# A nanobody on the surface of TusA

The binder covers a patch of β-strands and a neighboring stretch of N-terminal loop on a sulfurtransferase of the TusA family from Acinetobacter. The patch mixes hydrophobic side chains with polar and charged ones. Nothing here is measured in a binding experiment: structures and outcomes alike come from a predictive model.

Target sequence: MTDPNATFIEIDAIGKPCPMPLLMLKRAIKSAPAQQKFCLKASDPNSEIDILRYCQLQKRQCQMIKISEHELHYIIE

Starting nanobody: QVQLQESGGGSVQAGGSLKLSCAASGRTSSINAMGWFRQAPGQDREFVATIIGDTLTYYADSVKGRFTISRDNAKNTGYLQMNSLKPEDTAVYYCAADSRRYYIWINDFDYWGQGTQVTVSS

A model of the two together, with the target as the first chain:
């Protein structure tokens, strides 16, 4: 295996404005096993508060990594 | 109140390997995540890898398959194994640690080391 990030389902929300990144995350979580981990990639920094709050309400750990000004990766357990 | 000290940097030829260490001291039981970042001259500091908890790892696309992050909780030490090194990997490498469980910013980890130079010549 050459992809060390393979444990994550990747959600590509690059270029999507609020509320699309959150909506895509909700749909992915609903359709996956309870223990599934996700990497949500988003551009809109205004999504941060909503994504982190949603993860907290779902009792999922969520870590945000800012890759660049317009590329944010949310690691969701 | 955590202090971080990097070691293991140096000069290698392209294709070579280095293993960086990051020794943590102080209130190390509060550390949830450790990470490695790097900064080349004239560039912004960029994310390299993180380990969250004991086992959840995530890598930048530019290092996937070549770098491996790990930590040894008994020694309070994080590691970055760097294989198949390229000249573009040349940078100062910084260790970082964070106690927050709900988000980490690239420039907003709680604790940072002083950096160790890695130089890869062709």
């Amino acid at each position: 295996m050459t992809d060390p990030n393979a444990t994550f389902i990747e959600i590509d929300a690059i270029g999507k404005p609020c509320p699309m990144p959150l909506l895509m995350l909700k749909r992915a979580i609903k359709s996956a096993p309870a223990q599934q981990k996700f990497c949500l990639k988003a551009s809109d920094p205004n999504s941060e508060i909503d994504i982190l709050r949603y993860c907290q309400l779902q009792k999922r750990q969520c870590q945000m990594i800012k890759i660049s000004e317009h590329e944010l990766h949310y690691i969701i357990e | 109140q955590v202090q971080l000290q990097e070691s293991g940097g140096g000069s290698v030829q392209a294709g070579g390997s280095l293993k960086l260490s990051c020794a943590a001291s102080g209130r190390t039981s509060s550390i949830n995540a450790m990470g490695w970042f790097r900064q080349a001259p004239g560039q912004d500091r960029e994310f390299v890898a993180t380990i969250i908890g004991d086992t959840l790892t995530y890598y930048a696309d530019s290092v996937k398959g070549r770098f491996t992050i790990s930590r040894d909780n008994a020694k309070n030490t994080g590691y970055l194994q760097m294989n198949s090194l390229k000249p573009e990997d040349t940078a100062v490498y910084y260790c970082a640690a964070d106690s927050r469980r709900y988000y980490i910013w690239i420039n907003d980890f709680d604790y940072w080391g002083q950096g160790t130079q890695v130089t890869v010549s062709s």

Numbering runs sequentially along each chain, without an antibody scheme. At the start, the binder's framework residue F47 rests on target I65 and I67, CDR2 lies across the strands, and CDR3 meets target Q63, M64 and K66. Each round mutates the parent, meaning the best design so far, and is compared with it.

## CDR2 and its CDR3 neighbors

What do L56E and Y58G do, when L56 touches target F8, K37 and E77, and Y58 lies among target N5, F8, C39, I65, H73 and I75, hydrogen-bonding to H73? Predicted affinity is far lower, and the parent stays. The model cannot place the variant reliably. Adding a charge and removing a ring probably strips away much of the hydrophobic cover around target F8.

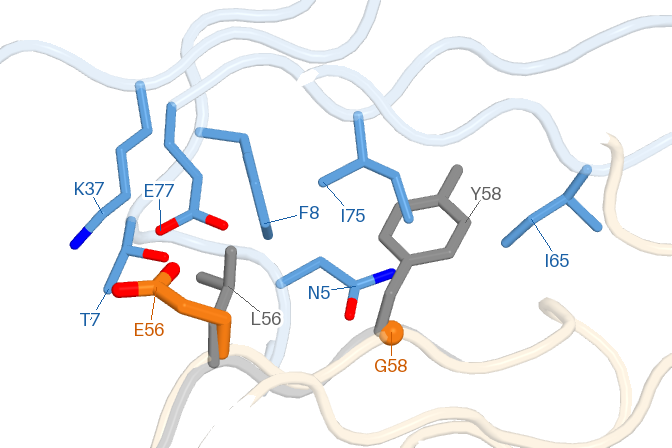
Y58G and L56E on the parent's pose near target F8, K37 and I75, with old side chains gray, new ones orange and target residues blue. Each close-up shows one of several predicted models, with close polar atoms joined by dashes; the text counts only contacts that most of the models share.

How about L56V with Y103V, changing the same leucine and a CDR3 tyrosine that grazes target L52 and C62? Computed binding goes down, and the binding position is uncertain. Valine is still hydrophobic but may be too short at position 56, though either mutation could be responsible.

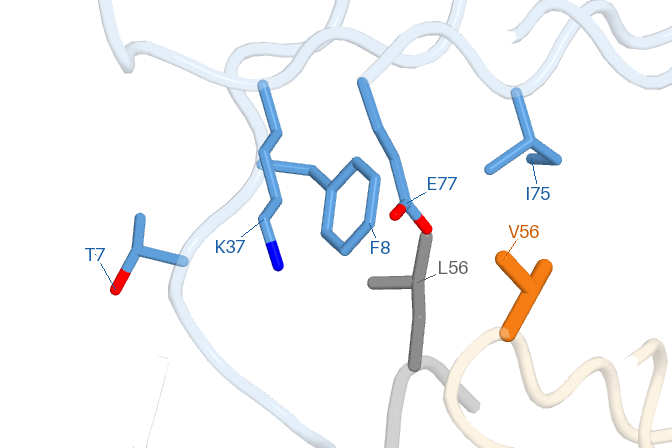
L56V beside target F8, K37 and E77.

What follows from Y58I and Y59W, which replace the ring beside target H73 and a neighbor in light contact with target N5? The pair is predicted to destabilize the complex, and no dependable arrangement emerges. Isoleucine offers neither a flat ring nor a hydroxyl, a plausible cost, but the added tryptophan may also contribute.

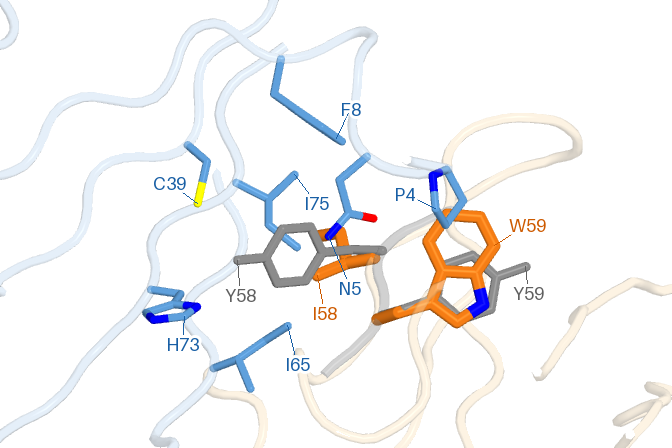
Y58I and Y59W on the parent's pose, with target N5, F8 and H73.

Does it matter if L56P replaces the leucine against target F8 while I104Q replaces a residue that touches target Q63 and bonds to the backbone of target M64? Computed binding falls sharply, leaving the starting design as parent. No trustworthy contacts can be read. Proline could distort CDR2, and glutamine makes position 104 more polar.

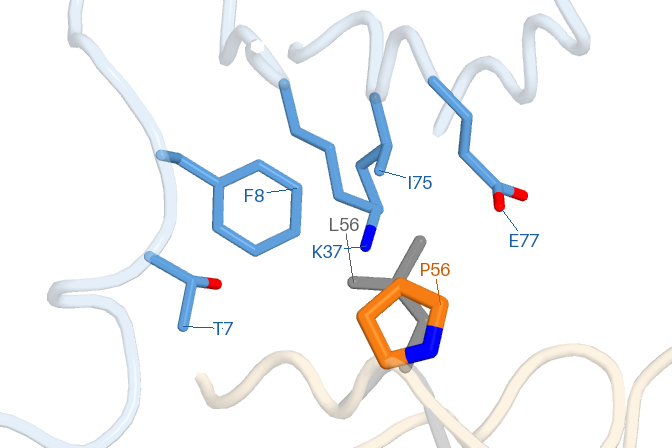
L56P on the parent's pose, near target F8, K37 and E77.

## CDR3 and the strand edge

What comes of Y102R and W105Y, where Y102 skims target L52 and R60 through Q63, and W105 leans on target E48 and M64? Predicted affinity is far higher, and this variant becomes the parent. The binder shifts, and Y105 settles against target Q56, K59, R60 and Q61. The backbones of binder Y105 and N107 hydrogen-bond to that of target C62, binder I106 reaches target L52, and framework K64 forms a salt bridge with target D3. R102 has no lasting partner. The smaller ring may let CDR3 pair more fully with the target strand, although the mutations are not tested separately.

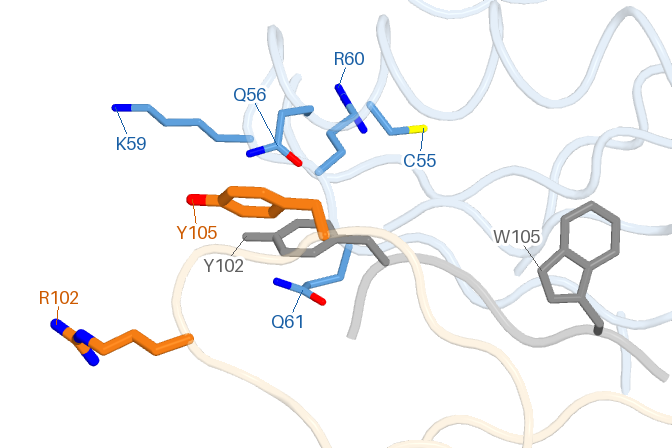
W105Y and Y102R, with target Q56, K59, R60 and Q61.

What if Y105D and N107G replace that tyrosine and an asparagine that hydrogen-bonds along target Q61 through M64? They are predicted to destabilize the complex greatly. The binder sits differently, with D105 against target K66 and G107 making no consistent contact. Losing the ring while making the backbone more flexible probably undoes the strand pairing.

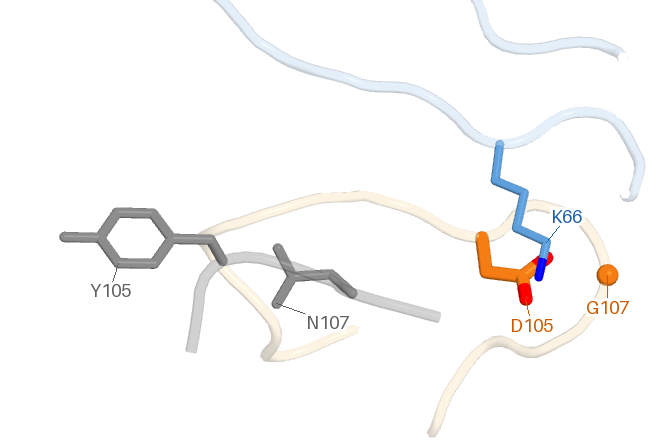
Y105D and N107G, with target K66.

How does the design respond to D98T and N107S, when D98 only brushes target Q63 and N107 pairs with target C62 and M64? Computed binding goes down steeply. T98 finds no stable partner, and S107 merely grazes target Q63 and M64. Binder Y105 also loses target K59, and binder I106 loses target L52. Serine has the same backbone groups as asparagine, so the asparagine side chain may help hold them in place, but D98T could share the blame.

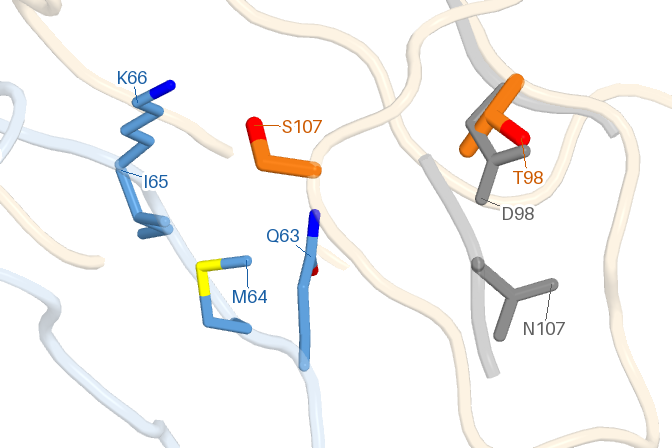
N107S and D98T near target Q63 through K66.

And if D98T comes with I104V, shortening a residue in faint contact with target Q56 and Q61? Predicted affinity is again much lower. T98 remains without a steady partner. V104 takes over the backbone bond to target C62 from Y105, which leaves target K59 and Q61 for L52, while the backbone of binder R101 bonds to target Q61. The loop seems to slip along the strand. Both rounds with D98T fare badly, suggesting that the aspartate helps shape CDR3, though neither isolates it.

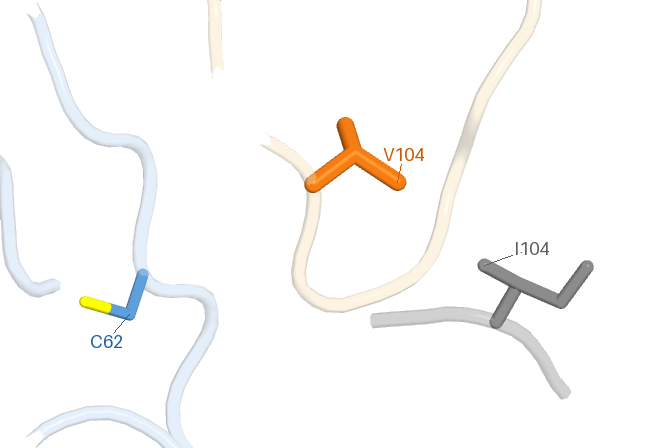
I104V beside target C62.

What happens with Y105R and D108G, which replace the ring against target Q56 and K59 and an aspartate resting on target M64? Computed binding goes down. The binder moves, R105 forms a salt bridge with target E48, the G108 backbone bonds to target Q63, and binder R100 bonds to the backbone of target C62. These gains apparently fail to repay the losses: binder Y58 leaves target H73, I106 leaves target L52, and N107 gives up its backbone bond to target C62.

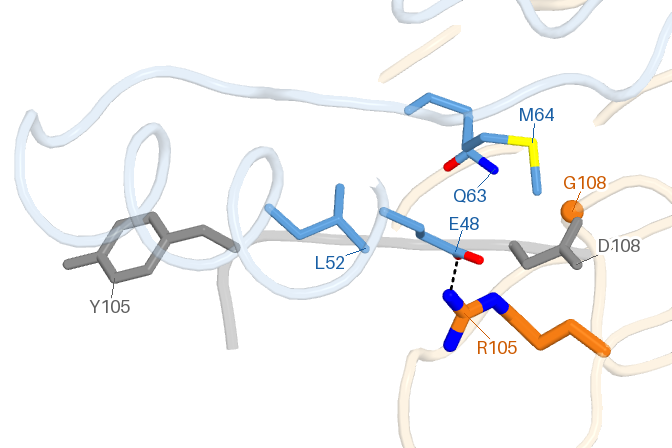
Y105R and D108G, with target E48, L52, Q63 and M64.

## The sheet face and the end of the helix

What is the effect of T57V, at a position lightly touching target P4, N5 and F8, together with Y105H, at the ring beside target Q56? Predicted affinity is lower. V57 keeps the same faint contacts. H105 retains target Q56, K59 and the backbone bond to C62, and hydrogen-bonds to target Q61, but no longer lies against target R60. Binder K64 also loses target P4. The smaller ring may fill the site less completely.

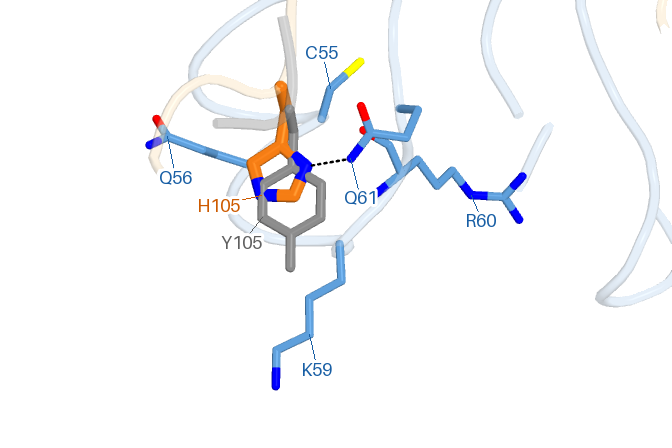
Y105H among target Q56, K59, R60 and Q61.

How do Y58D and Y59V fare, given that Y58 spans the patch around target F8 and I75, and Y59 now rests on target P4 with a backbone bond to target N5? They are predicted to destabilize the complex severely, and the model settles on no reliable placement. A short, charged aspartate is probably a poor match for this largely hydrophobic patch.

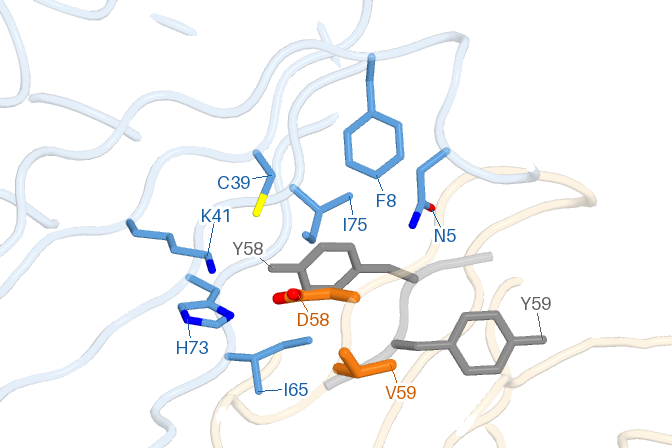
Y58D and Y59V, with target N5, F8, I65 and H73.

Where do L56I and Y105R lead, changing the leucine on target F8, K37 and E77 and the tyrosine at the end of the target helix? Computed binding drops a long way. I56 loses target K37, and the binder shifts as R105 again pairs with target E48, also touching target M64. Binder I104 and I106 now bond to the backbone of target M64, while I52, Y58 and I106 lose target I75, F8 and L52, respectively. Both arginine variants suggest that this salt bridge goes with a less favorable alignment.

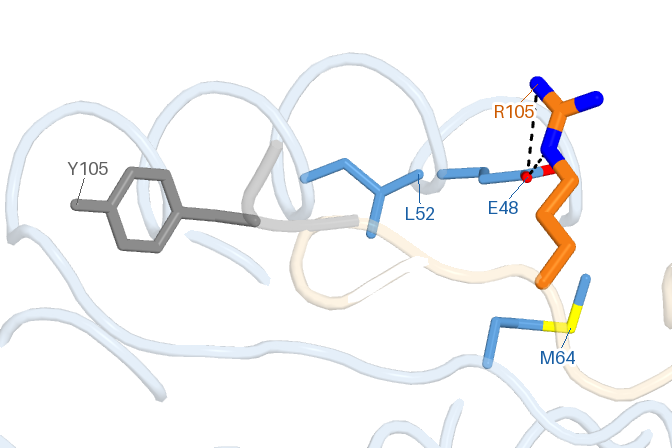
Y105R near target E48, L52 and M64.

What about R100K with Y105L, when R100 hydrogen-bonds to target Q61 and forms a salt bridge with target E77, and Y105 covers target K59 through Q61? Predicted affinity is lower, so the parent still carries only Y102R and W105Y. K100 holds no steady contact, and L105 turns to target L52. Binder N107 loses its backbone bonds to target C62 and M64, and F109 leaves target Q63. Keeping the charge at one position and hydrophobicity at the other seems insufficient to keep the loop aligned.

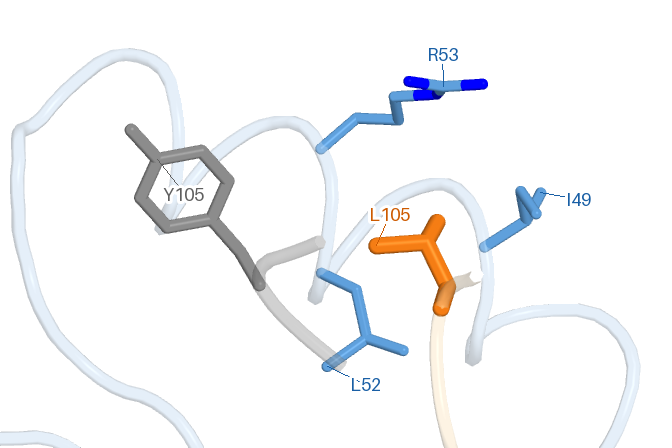
Y105L near target I49, L52 and R53.

## The rim and center of the interface

What do S30N in CDR1 and R101T in CDR3 change, given that neither old residue consistently touches the target? They are predicted to stabilize the complex, and both pass into the new parent. N30 has no steady contact, and T101 only brushes target M64. Nearby, however, binder Y103 comes to rest on target Q56, and the Y105 backbone hydrogen-bonds to the same residue. The benefit may be indirect, through the shape of CDR3, and cannot be assigned to either mutation alone.

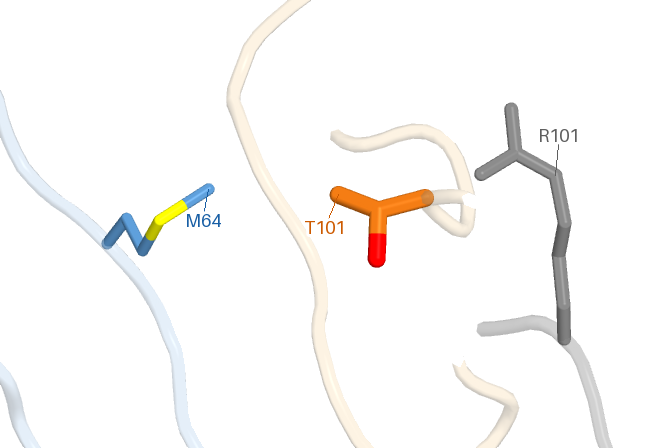
R101T beside target M64.

How does the complex take N107I and D108F, where N107 pairs with the backbone of target C62 and M64, and D108 lies on target M64? Computed binding goes down sharply. I107 pairs instead with target M64 and K66 and touches target I65, while F108 meets target K66 and Y105 bonds to target M64. CDR3 has thus slid along the strand. Binder F47, I52 and L56 lose target I65, I75 and K37, respectively, and binder D61 approaches the like charge of target E10. The new pairing probably costs the rest of the interface its fit.

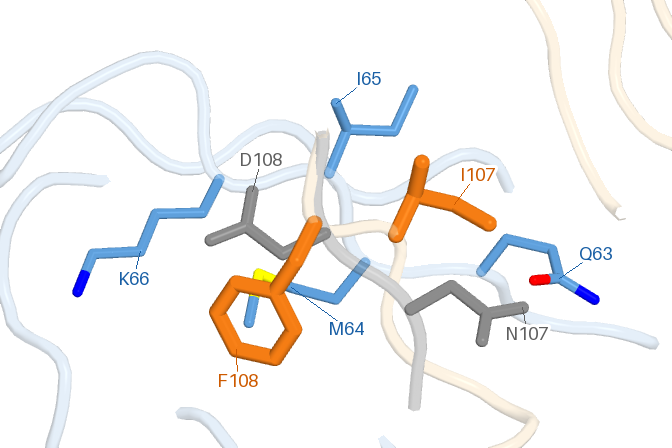
N107I and D108F along target Q63 through K66.

What results from Y58M and I104E, replacing the ring bonded to target H73 and a residue whose backbone bonds to target Q56? Predicted affinity is far lower, with no dependable geometry to inspect. Methionine is hydrophobic but lacks the ring and hydroxyl, as does every other replacement at position 58. The added charge at 104 may also hurt.

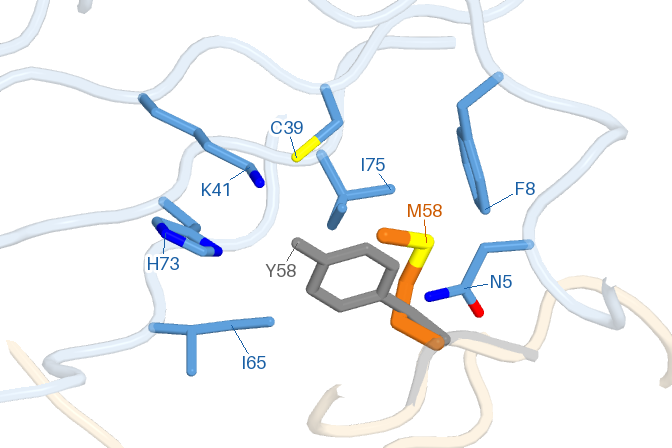
Y58M on the parent's pose, among target F8, C39, I65, H73 and I75.

What if A33I enlarges a residue that just reaches target Q63, while I106D replaces one nestled against target L52, C62 and M64? The pair is predicted to destabilize the complex strongly, and the binder's position becomes uncertain. Burying a carboxylate among those nonpolar side chains is likely to be costly, and extra bulk at position 33 could add strain.

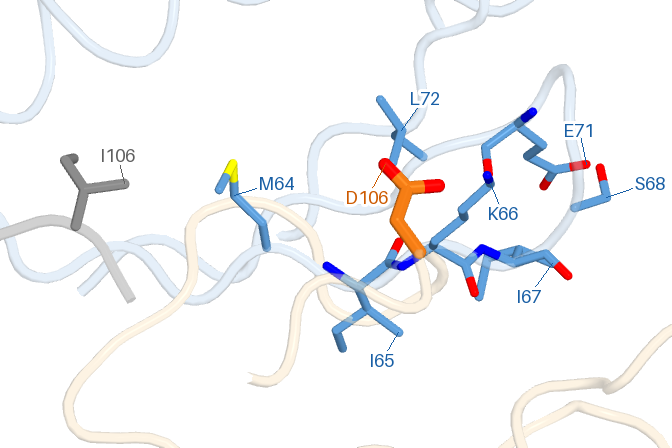
I106D on the parent's pose, with target M64, I65, K66 and I67.

How do the aromatic swaps Y59W and Y105F turn out, with Y59 on target P4 and Y105 against target Q56 and K59 through Q61? Computed binding goes down. Yet F105 keeps the tyrosine's contacts, W59 adds packing against target N5, and binder F37 gains target I65. The contacts do not explain this result.

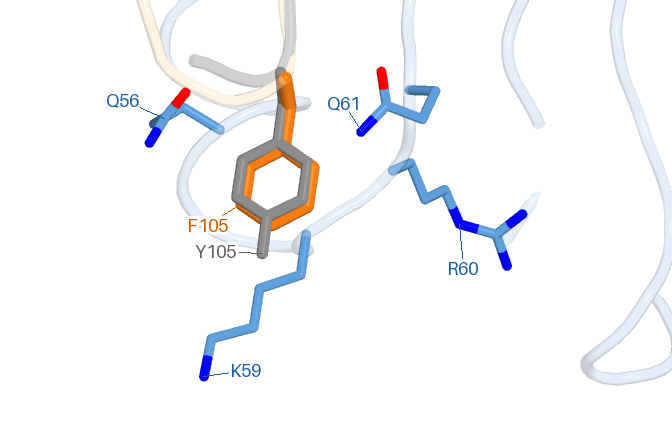
Y105F among target Q56, K59, R60 and Q61.

What comes of I52F and I106Y, when I52 touches target Q63 and I75, and I106 touches target L52, C62 and M64? Predicted affinity is much lower, and the parent stays. F52 keeps the same partners, but Y106 has no stable contact. The binder shifts: L56 gains target T7, Y58 loses target H73, and I104 and Y105 lose their backbone bonds to target Q56. One or both rings may be too bulky for the space that isoleucine fills.

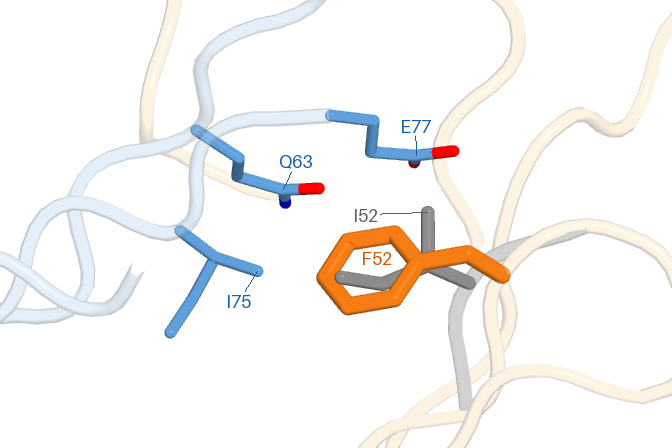
I52F beside target Q63, I75 and E77.

## The whole interface

The best design overall carries S30N, R101T, Y102R and W105Y. Its predicted affinity is far higher than that of the starting nanobody, and its interface is modelled with confidence.

Final sequence: QVQLQESGGGSVQAGGSLKLSCAASGRTSNINAMGWFRQAPGQDREFVATIIGDTLTYYADSVKGRFTISRDNAKNTGYLQMNSLKPEDTAVYYCAADSRTRYIYINDFDYWGQGTQVTVSS

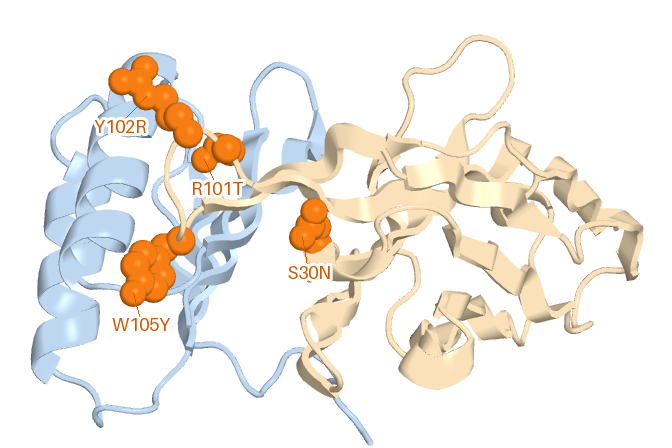
The final complex, with the target pale blue, the binder pale orange and the side chains that differ from the start as orange spheres.

What does this target want from a binder? On the sheet face, the predictions favor hydrophobic cover from binder F47, I52 and L56, with a tyrosine at 58 to span the patch and hydrogen-bond to target H73. Binder Y59 and K64 hold the target's N-terminal loop, the lysine pairing with target D3.

Along the strand edge, they favor a precisely aligned CDR3: tyrosine at 105 against the end of the target helix, isoleucine at 106 on target L52, C62 and M64, and asparagine at 107 pairing its backbone with target C62 and M64. Binder Y103 and I104 add contacts to target Q56, while D108 and F109 rest on target M64 and Q63.

The predictions disfavor acidic residues at the hydrophobic positions, removal of the ring at 58, added bulk at 52 and 106, and changes that slide CDR3 along the strand, even when they create a salt bridge or new backbone bonds. Because the mutations come in pairs, each preference at a single position remains an inference.